# Editing a minibinder against PTS transporter subunit IIB

Target, bacterial PTS transporter subunit IIB: MEGIIHIRIDDRLIHGQVATQWTNDLGATRIMAINDEVATNPTLKTVLRMAAPPNVSTSIITRETAVTNIKAGKYTGQKVLVVVKSPFDILYLIDQGLDIKTVNVGNMSARENTEHLRPTISVTPEEKEAFKELLDKGVEITTILVPSAPKSYLKDSLA

Starting minibinder: QTIEERIQYIGAEQLAEAAFMYLKGEITLKQLKKIVKELRKFYPKVFKKNPFVKEFMKQLKEQ

Folding the sequences together gives this model.
């Protein structure tokens, strides 16, 4: 996957100082927010672009468009931070043939029928099973909220 | 990044959060407009200079 340097799960996609800290730490030139609902809603796209740093390009695209563009090498020579809302999105990308080896889970808010795995990570039973499937596929799943945080792994919260 | 650019980003991000709450039905349009009024007081240049904030405000007026 030429140009993709980091893949993060964050249910807010692009939000606050956290997005700025990650783009600065990674030297990212582009944030790619992959979400079908947001990509097809002009108002939601505009709101997401307000949250992005001004020096960083944004792509707000569907899962299908992301697969097409990445396979075509569209981002070769760039430094792209990919953000998705859920582990289901990562499973979709892998199923479509993207070679994803590492994912970072930053923020998944408490919602109906969720359990806390870590202070900023709450999951439904279905999301928990999706994470287990990702681990079974050999995906390394880190749980690093901000770049300065100690490295930790989601598997240690699932045992 | 200048201090001014950081202040403008903070203002834009706070508006983005309020806008998401409104679009999700967590707050009303009236509540959003009150937040916008306060943000204009503290971050006036964001509303003049940030192209995405201007685009959102245009879309909001057309509602």
């Amino acid at each position: 996957m030429e140009g993709i340097i980091h893949i993060r799960i964050d249910d807010r996609l692009i939000h606050g100082q956290v997005a700025t800290q990650w783009t600065n730490d990674l030297g990212a030139t582009r944030i790619m927010a992959i979400n079908d609902e947001v990509a097809t809603n002009p108002t939601l796209k505009t709101v997401l672009r307000m949250a992005a740093p001004p020096n960083v390009s944004t792509s707000i695209i569907t899962r299908e468009t992301a697969v097409t563009n990445i396979k075509a090498g569209k981002y070769t020579g760039q430094k792209v931070l990919v953000v998705v809302k859920s582990p289901f999105d990562i499973l979709y990308l892998i199923d479509q043939g993207l070679d994803i080896k590492t994912v970072n889970v930053g923020n998944m808010s408490a919602r109906e029928n969720t359990e806390h795995l870590r202070p900023t990570i709450s999951v439904t039973p279905e999301e928990k099973e999706a994470f287990k499937e990702l681990l079974d596929k050999g995906v390394e799943i880190t749980t690093i909220l901000v770049p300065s945080a100690p490295k930790s792994y989601l598997k240690d919260s699932l045992a | 990044q200048t201090i001014e650019e950081r202040i403008q980003y903070i203002g834009a991000e706070q508006l983005a959060e309020a806008a998401f709450m409104y679009l999700k039905g967590e707050i009303t349009l009236k509540q959003l407009k009150k937040i916008v009024k306060e943000l204009r007081k503290f971050y006036p240049k964001v509303f003049k200079k940030n192209p995405f904030v201007k685009e959102f405000m245009k879309q909001l007026k057309e509602q």

All structures and binding outcomes here were predicted by computation, not measured.

## 1. Y9R, F20Y, E62Q

Y9R, F20Y and E62Q decreased predicted affinity relative to the starting design, which remained the reference. In helix 1, binder Y9 had hydrogen-bonded to target T20 and the backbone of G16 and A51, while lying against A52 and P53. Arginine kept only the P53 contact. That loss may have outweighed new bonds from binder Y20 and K24 to target K85 and E37, respectively. Binder position 62 made no lasting contact.

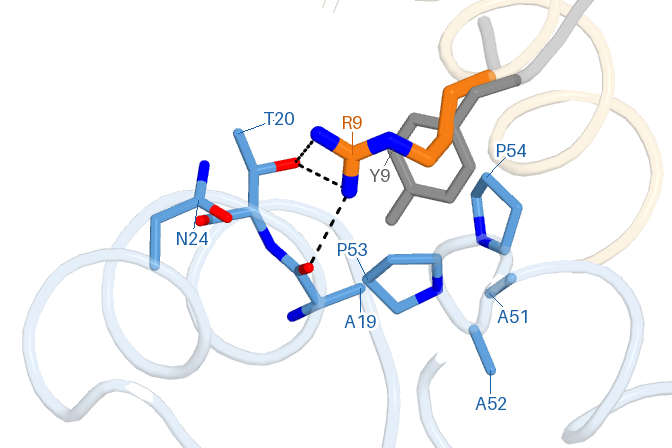
Y9R near target T20, A51 and P53, with the old side chain gray, the new one orange and target residues blue. Dashes in these pictures mark polar contacts in a single prediction; the text goes by what most predictions agree on, which may be fewer bonds.

## 2. L15Y, F52Q

Computed binding went down sharply with L15Y and F52Q. Tyrosine still met target M50, as leucine had, but glutamine in helix 4 lost phenylalanine's contact with M50 and kept only R49. Binder F56 also left target T43. Less cover for the nonpolar methionine was a plausible cause, though neither edit was tested alone.

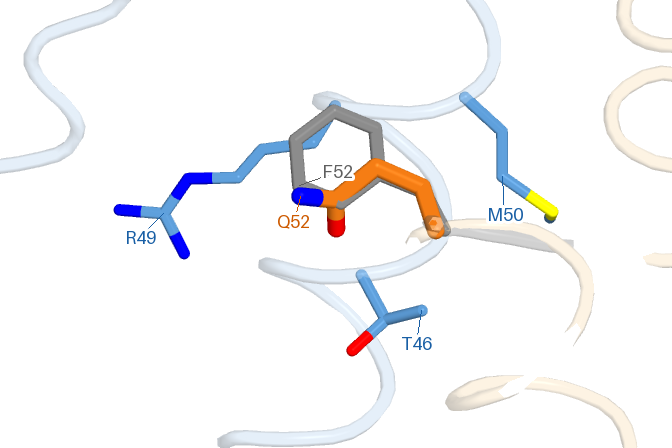
F52Q beside target T46, R49 and M50.

## 3. A12M, F52R

A12M with F52R was expected to reduce affinity greatly. Binder A12 had grazed target M50, and binder F52 had rested against R49 and M50. The variant could not be placed reliably, so crowding at position 12 and charge repulsion from target R49 were only possibilities.

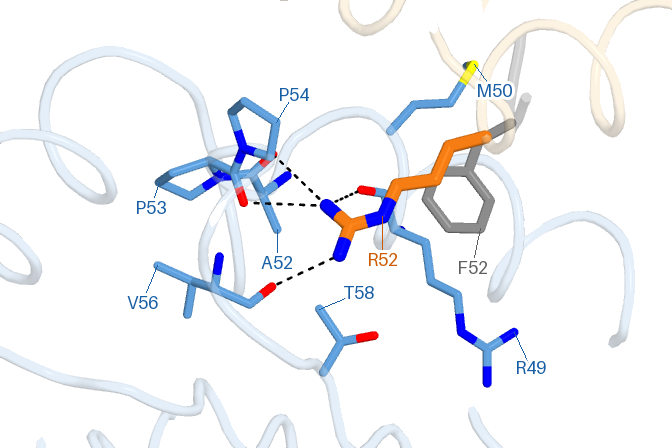
F52R with target R49, M50 and A52 through P54.

## 4. Q1S, L15H

Predicted affinity decreased steeply with Q1S and L15H. Binder Q1 had only brushed target N55, whereas L15 had given target M50 a nonpolar neighbor. The more polar histidine seemed the likelier cause, but there was no dependable model of the complex to check.

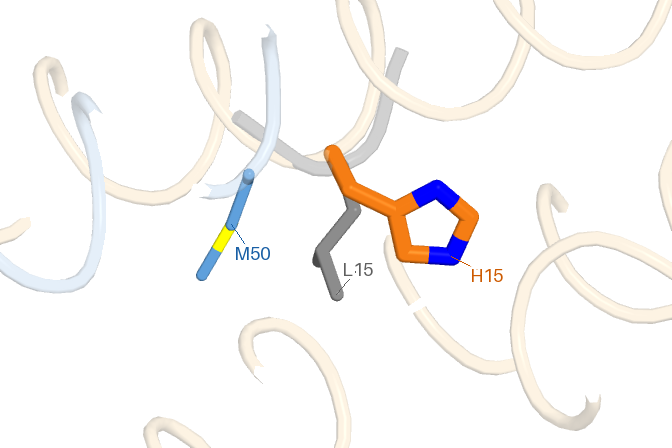
L15H next to target M50.

## 5. Y9N, F52W

Y9N and F52W sent computed binding far down, and the binding arrangement became uncertain. Asparagine may have been too short to reproduce tyrosine's contacts around target A51 to P53, and tryptophan may have been too bulky beside target R49 and M50.

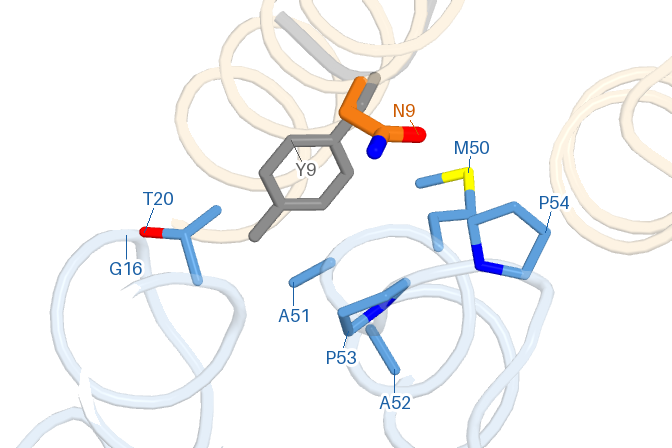
Y9N among target G16, T20, A51 and P53.

## 6. F20L, L23R, F56Y

Together, F20L, L23R and F56Y were expected to reduce affinity by a wide margin. The original residues had covered a mostly nonpolar face of the target helix: T43, L44, V47, L48 and M50. Adding a charge and a hydroxyl probably suited it poorly, although no trustworthy structure emerged.

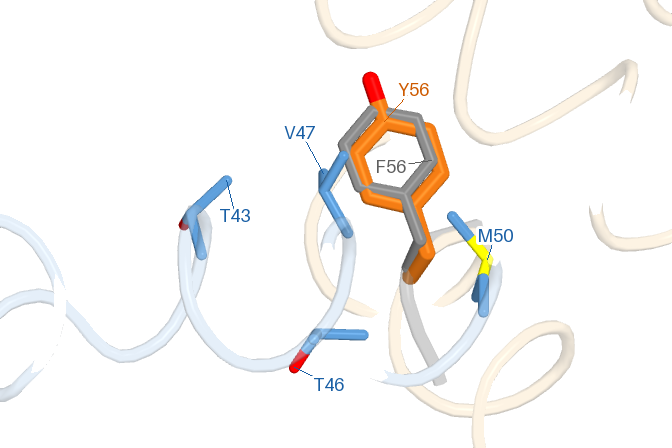
F56Y facing target T43, T46, V47 and M50.

## 7. Y9L, F20Y

Y9L and F20Y left predicted affinity about the same, and neither was kept. Leucine gave up tyrosine's hydrogen bonds and contacted only target T20. Binder Y20 traded target V47 and L48 for L44 and a hydrogen bond to K85. Binder N50 and E55 gained hydrogen bonds to the target M50 backbone and T46, respectively, perhaps helping to offset the losses.

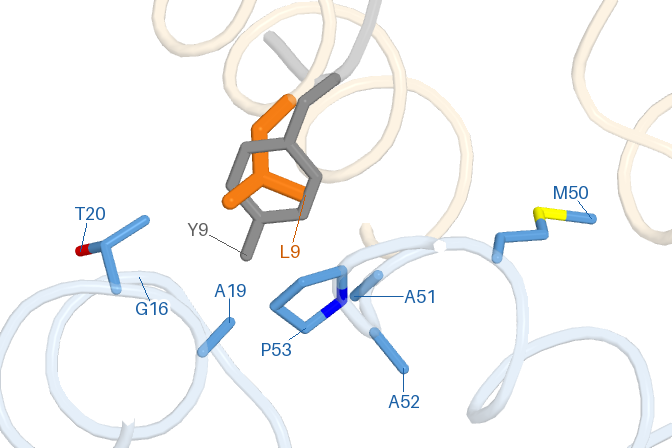
Y9L near target T20, A51 and P53.

## 8. E38R, E55Q, Q59M

Predicted affinity increased with E38R, E55Q and Q59M, and this variant became the reference. In helix 4, M59 replaced a hydrogen bond to target T43 with packing across P42, T43 and T46. A flexible nonpolar chain plausibly suited the proline ring and threonine methyl groups. Binder Q55 retained its contact with target T46, and position 38 stayed off the interface. Both of those edits removed negative charge, however, so methionine could not take sole credit.

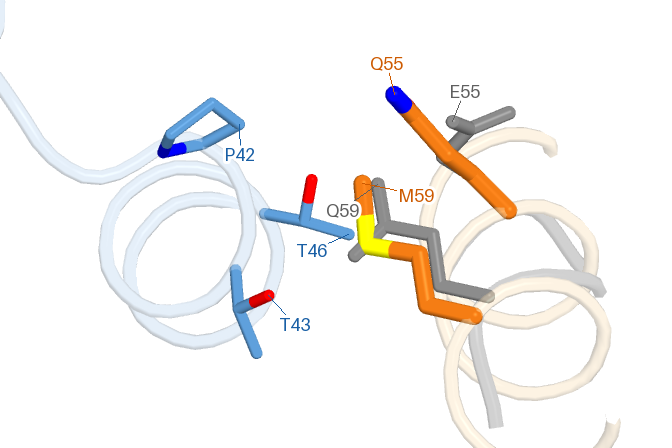
Q59M and E55Q alongside target P42, T43 and T46.

## 9. A12G, L15M

With A12G and L15M, computed binding went down heavily. Binder position 15 slipped from firm to marginal contact with target M50, which position 12 still only skimmed. Binder Y9 lost its hydrogen bond to the target A51 backbone. Glycine may also have destabilized helix 1.

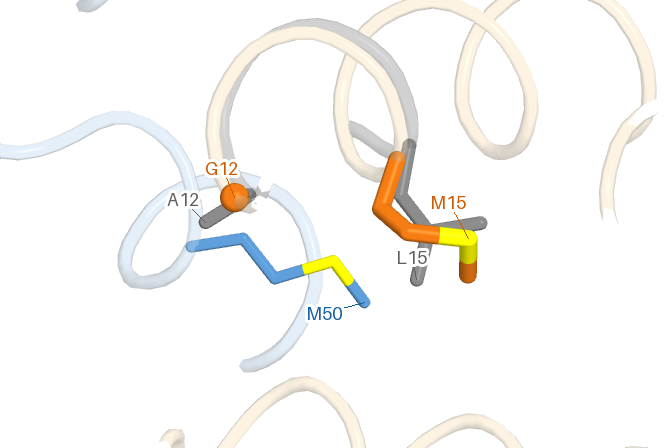
L15M and A12G around target M50.

## 10. V36A, F52H

V36A and F52H were expected to enhance affinity, and both joined the reference. Histidine preserved phenylalanine's contacts with target R49 and M50, while binder position 36 in helix 2 had no persistent target partner. Binder F56 gained target T46, but Y9 lost its hydrogen bond to target G16 and L23 loosened from target L44. A compact polar ring may have fitted well between arginine and methionine, though the contacts did not clearly explain the gain.

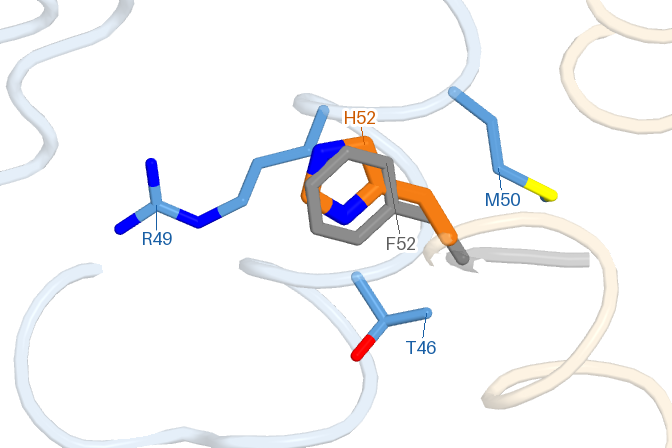
F52H beside target T46, R49 and M50.

## 11. E5V, A12I, A19I

A large decrease in predicted affinity followed E5V, A12I and A19I. Binder I12 pressed against target M50 and A51, I19 reached target M50 as well as V47, and V5 grazed target T20. Yet the binder shifted, and its Y9 lost target A52, P53 and the hydrogen bond to A51. The branched isoleucines may have been too large for spaces that alanine had occupied.

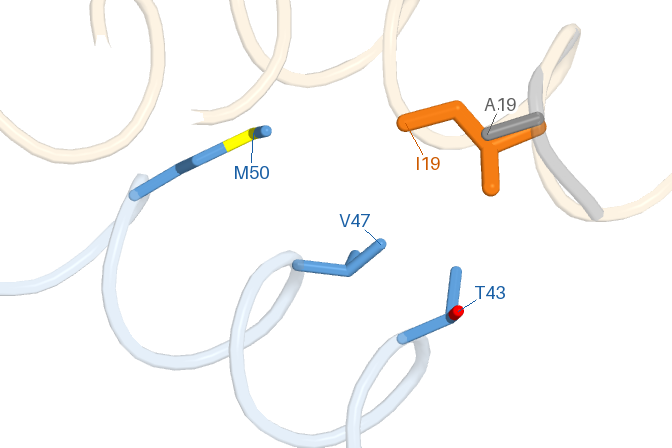
A19I near target T43, V47 and M50, with the old binder laid onto the new pose.

## 12. A16S

Computed binding went up with A16S alone, and the edit was carried into the reference. In the middle of helix 1, serine kept alanine's contacts with target M50 and A51 and added a hydrogen bond to the V47 backbone. The likely advantage was a hydroxyl small enough to find a partner without disturbing the packing.

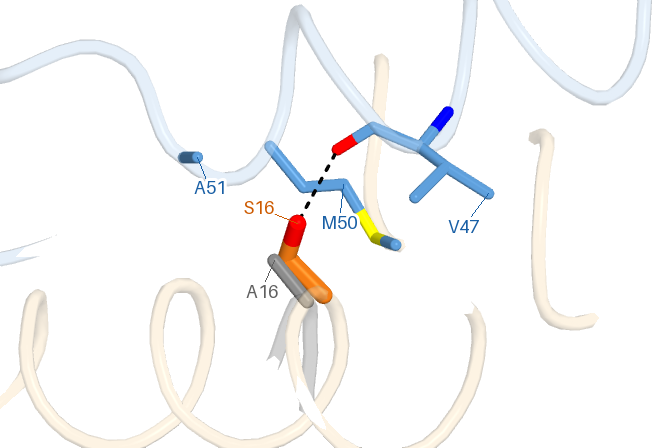
A16S with target V47, M50 and A51.

## 13. A12V, E13T, H52D

A12V, E13T and H52D were expected to reduce affinity substantially. Aspartate formed a salt bridge with target R49 but gave up M50, the contact glutamine had also lost at this position. Binder V12 moved against target M50, T13 held target G16 more loosely than glutamate had, and Y9 lost packing with target A51. The new charge pair apparently could not compensate.

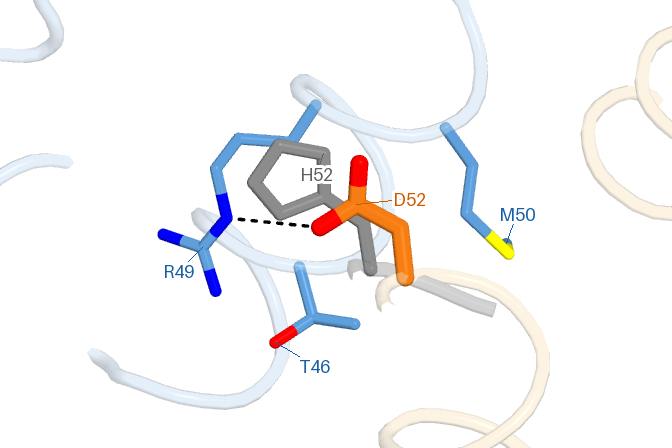
H52D near target T46, R49 and M50.

## 14. F56I

On its own, F56I decreased predicted affinity sharply. Isoleucine in helix 4 still reached target T46 and M50 but no longer V47. Binder L23 regained target L44 and Q55 hydrogen-bonded to target T46, without rescuing the variant. The broad phenyl ring appeared necessary to span this patch.

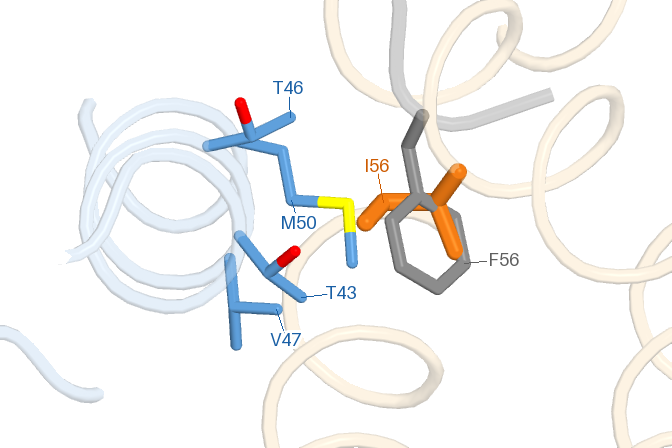
F56I facing target T46, V47 and M50.

## 15. Q1H, L23Y, M59L

Computed binding went down with Q1H, L23Y and M59L. Binder Y23 engaged target T43 and L44 more fully than leucine had. However, H1 lost target P54, L59 kept only a faint touch on target T43, and both L59 and F56 lost target T46. Looser packing by helix 4 may have contributed.

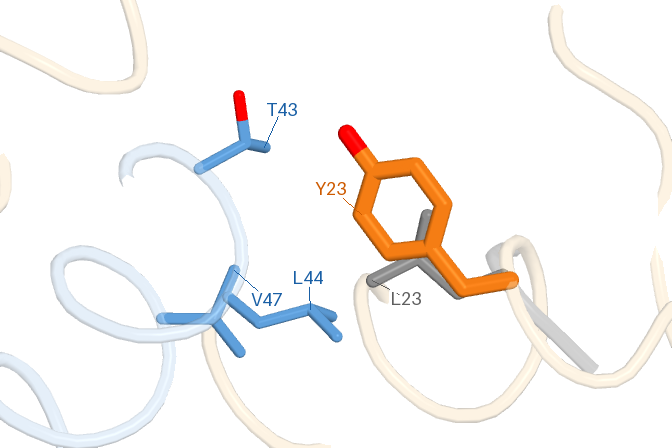
L23Y beside target T43, L44 and V47.

## 16. A12S, N50R

Predicted affinity was essentially unchanged by A12S and N50R, so the reference stood. Where alanine had only grazed target M50, serine hydrogen-bonded to its backbone. In a binder loop, arginine replaced an unengaged asparagine and bonded to the backbone of target R49 and A52. The added bonds brought no net benefit.

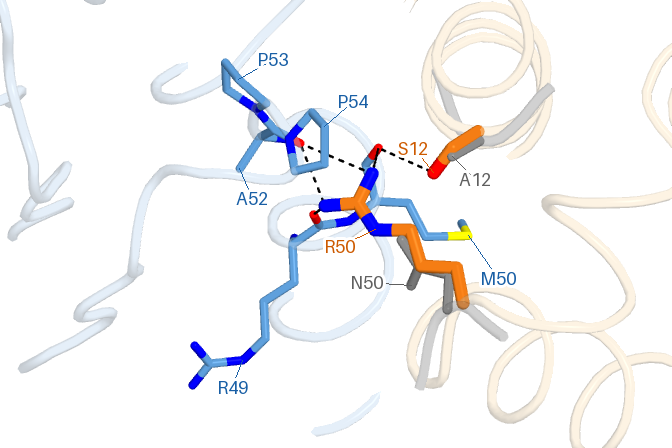
N50R and A12S near target R49, M50 and A52.

## 17. N50R

N50R alone was expected to reduce affinity greatly. Arginine made new hydrogen bonds to the backbone of target R49, M50 and A52, so the contacts did not account for the drop. Comparison with variant 16 suggested that A12S had offset a cost of arginine, although A12S was never tried by itself.

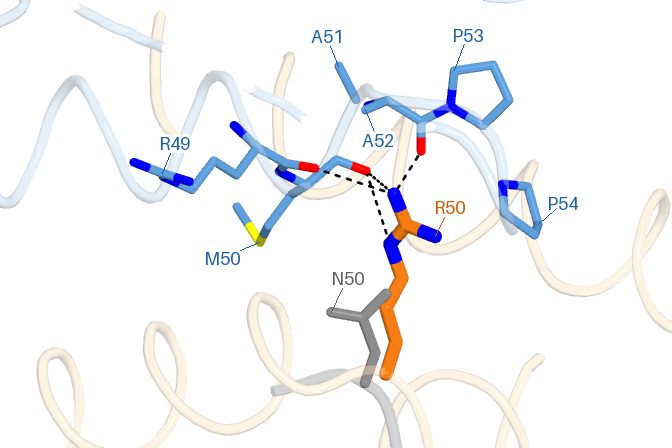
N50R with target R49 through P54.

## Final design

Variant 12 was the best overall, with predicted affinity far above that of the start. It carried A16S, V36A, E38R, F52H, E55Q and Q59M, and its interface was modelled with confidence.

Final sequence: QTIEERIQYIGAEQLSEAAFMYLKGEITLKQLKKIAKRLRKFYPKVFKKNPHVKQFMKMLKEQ

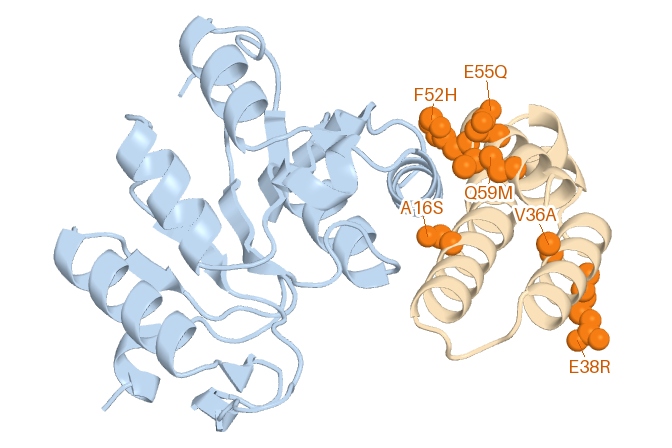
The final complex, with the target pale blue, the binder pale orange and side chains that differ from the start as orange spheres.

## What this target wants from a binder

The predictions favored enclosing target M50 with binder L15, S16, H52, V53 and F56. The clearest evidence was for serine at 16, bonding to the target V47 backbone, and phenylalanine at 56, spanning target T46, V47 and M50. Combined edits also supported leucine at 15, a compact ring at 52 and methionine at 59, the last against target T43 and T46. Binder Y9 lay along target A51 to P54, though leucine was tolerated there alongside F20Y. The salt bridge from binder E17 to target R12 persisted but went untested.

The predictions disfavored variants that put bulk at binder positions 12 and 19, placed a charge at 52 or loosened the cover over target V47 and M50. Extra hydrogen bonds and salt bridges did not reliably raise computed affinity. The clearest benefit came from a small polar group that left the existing packing intact.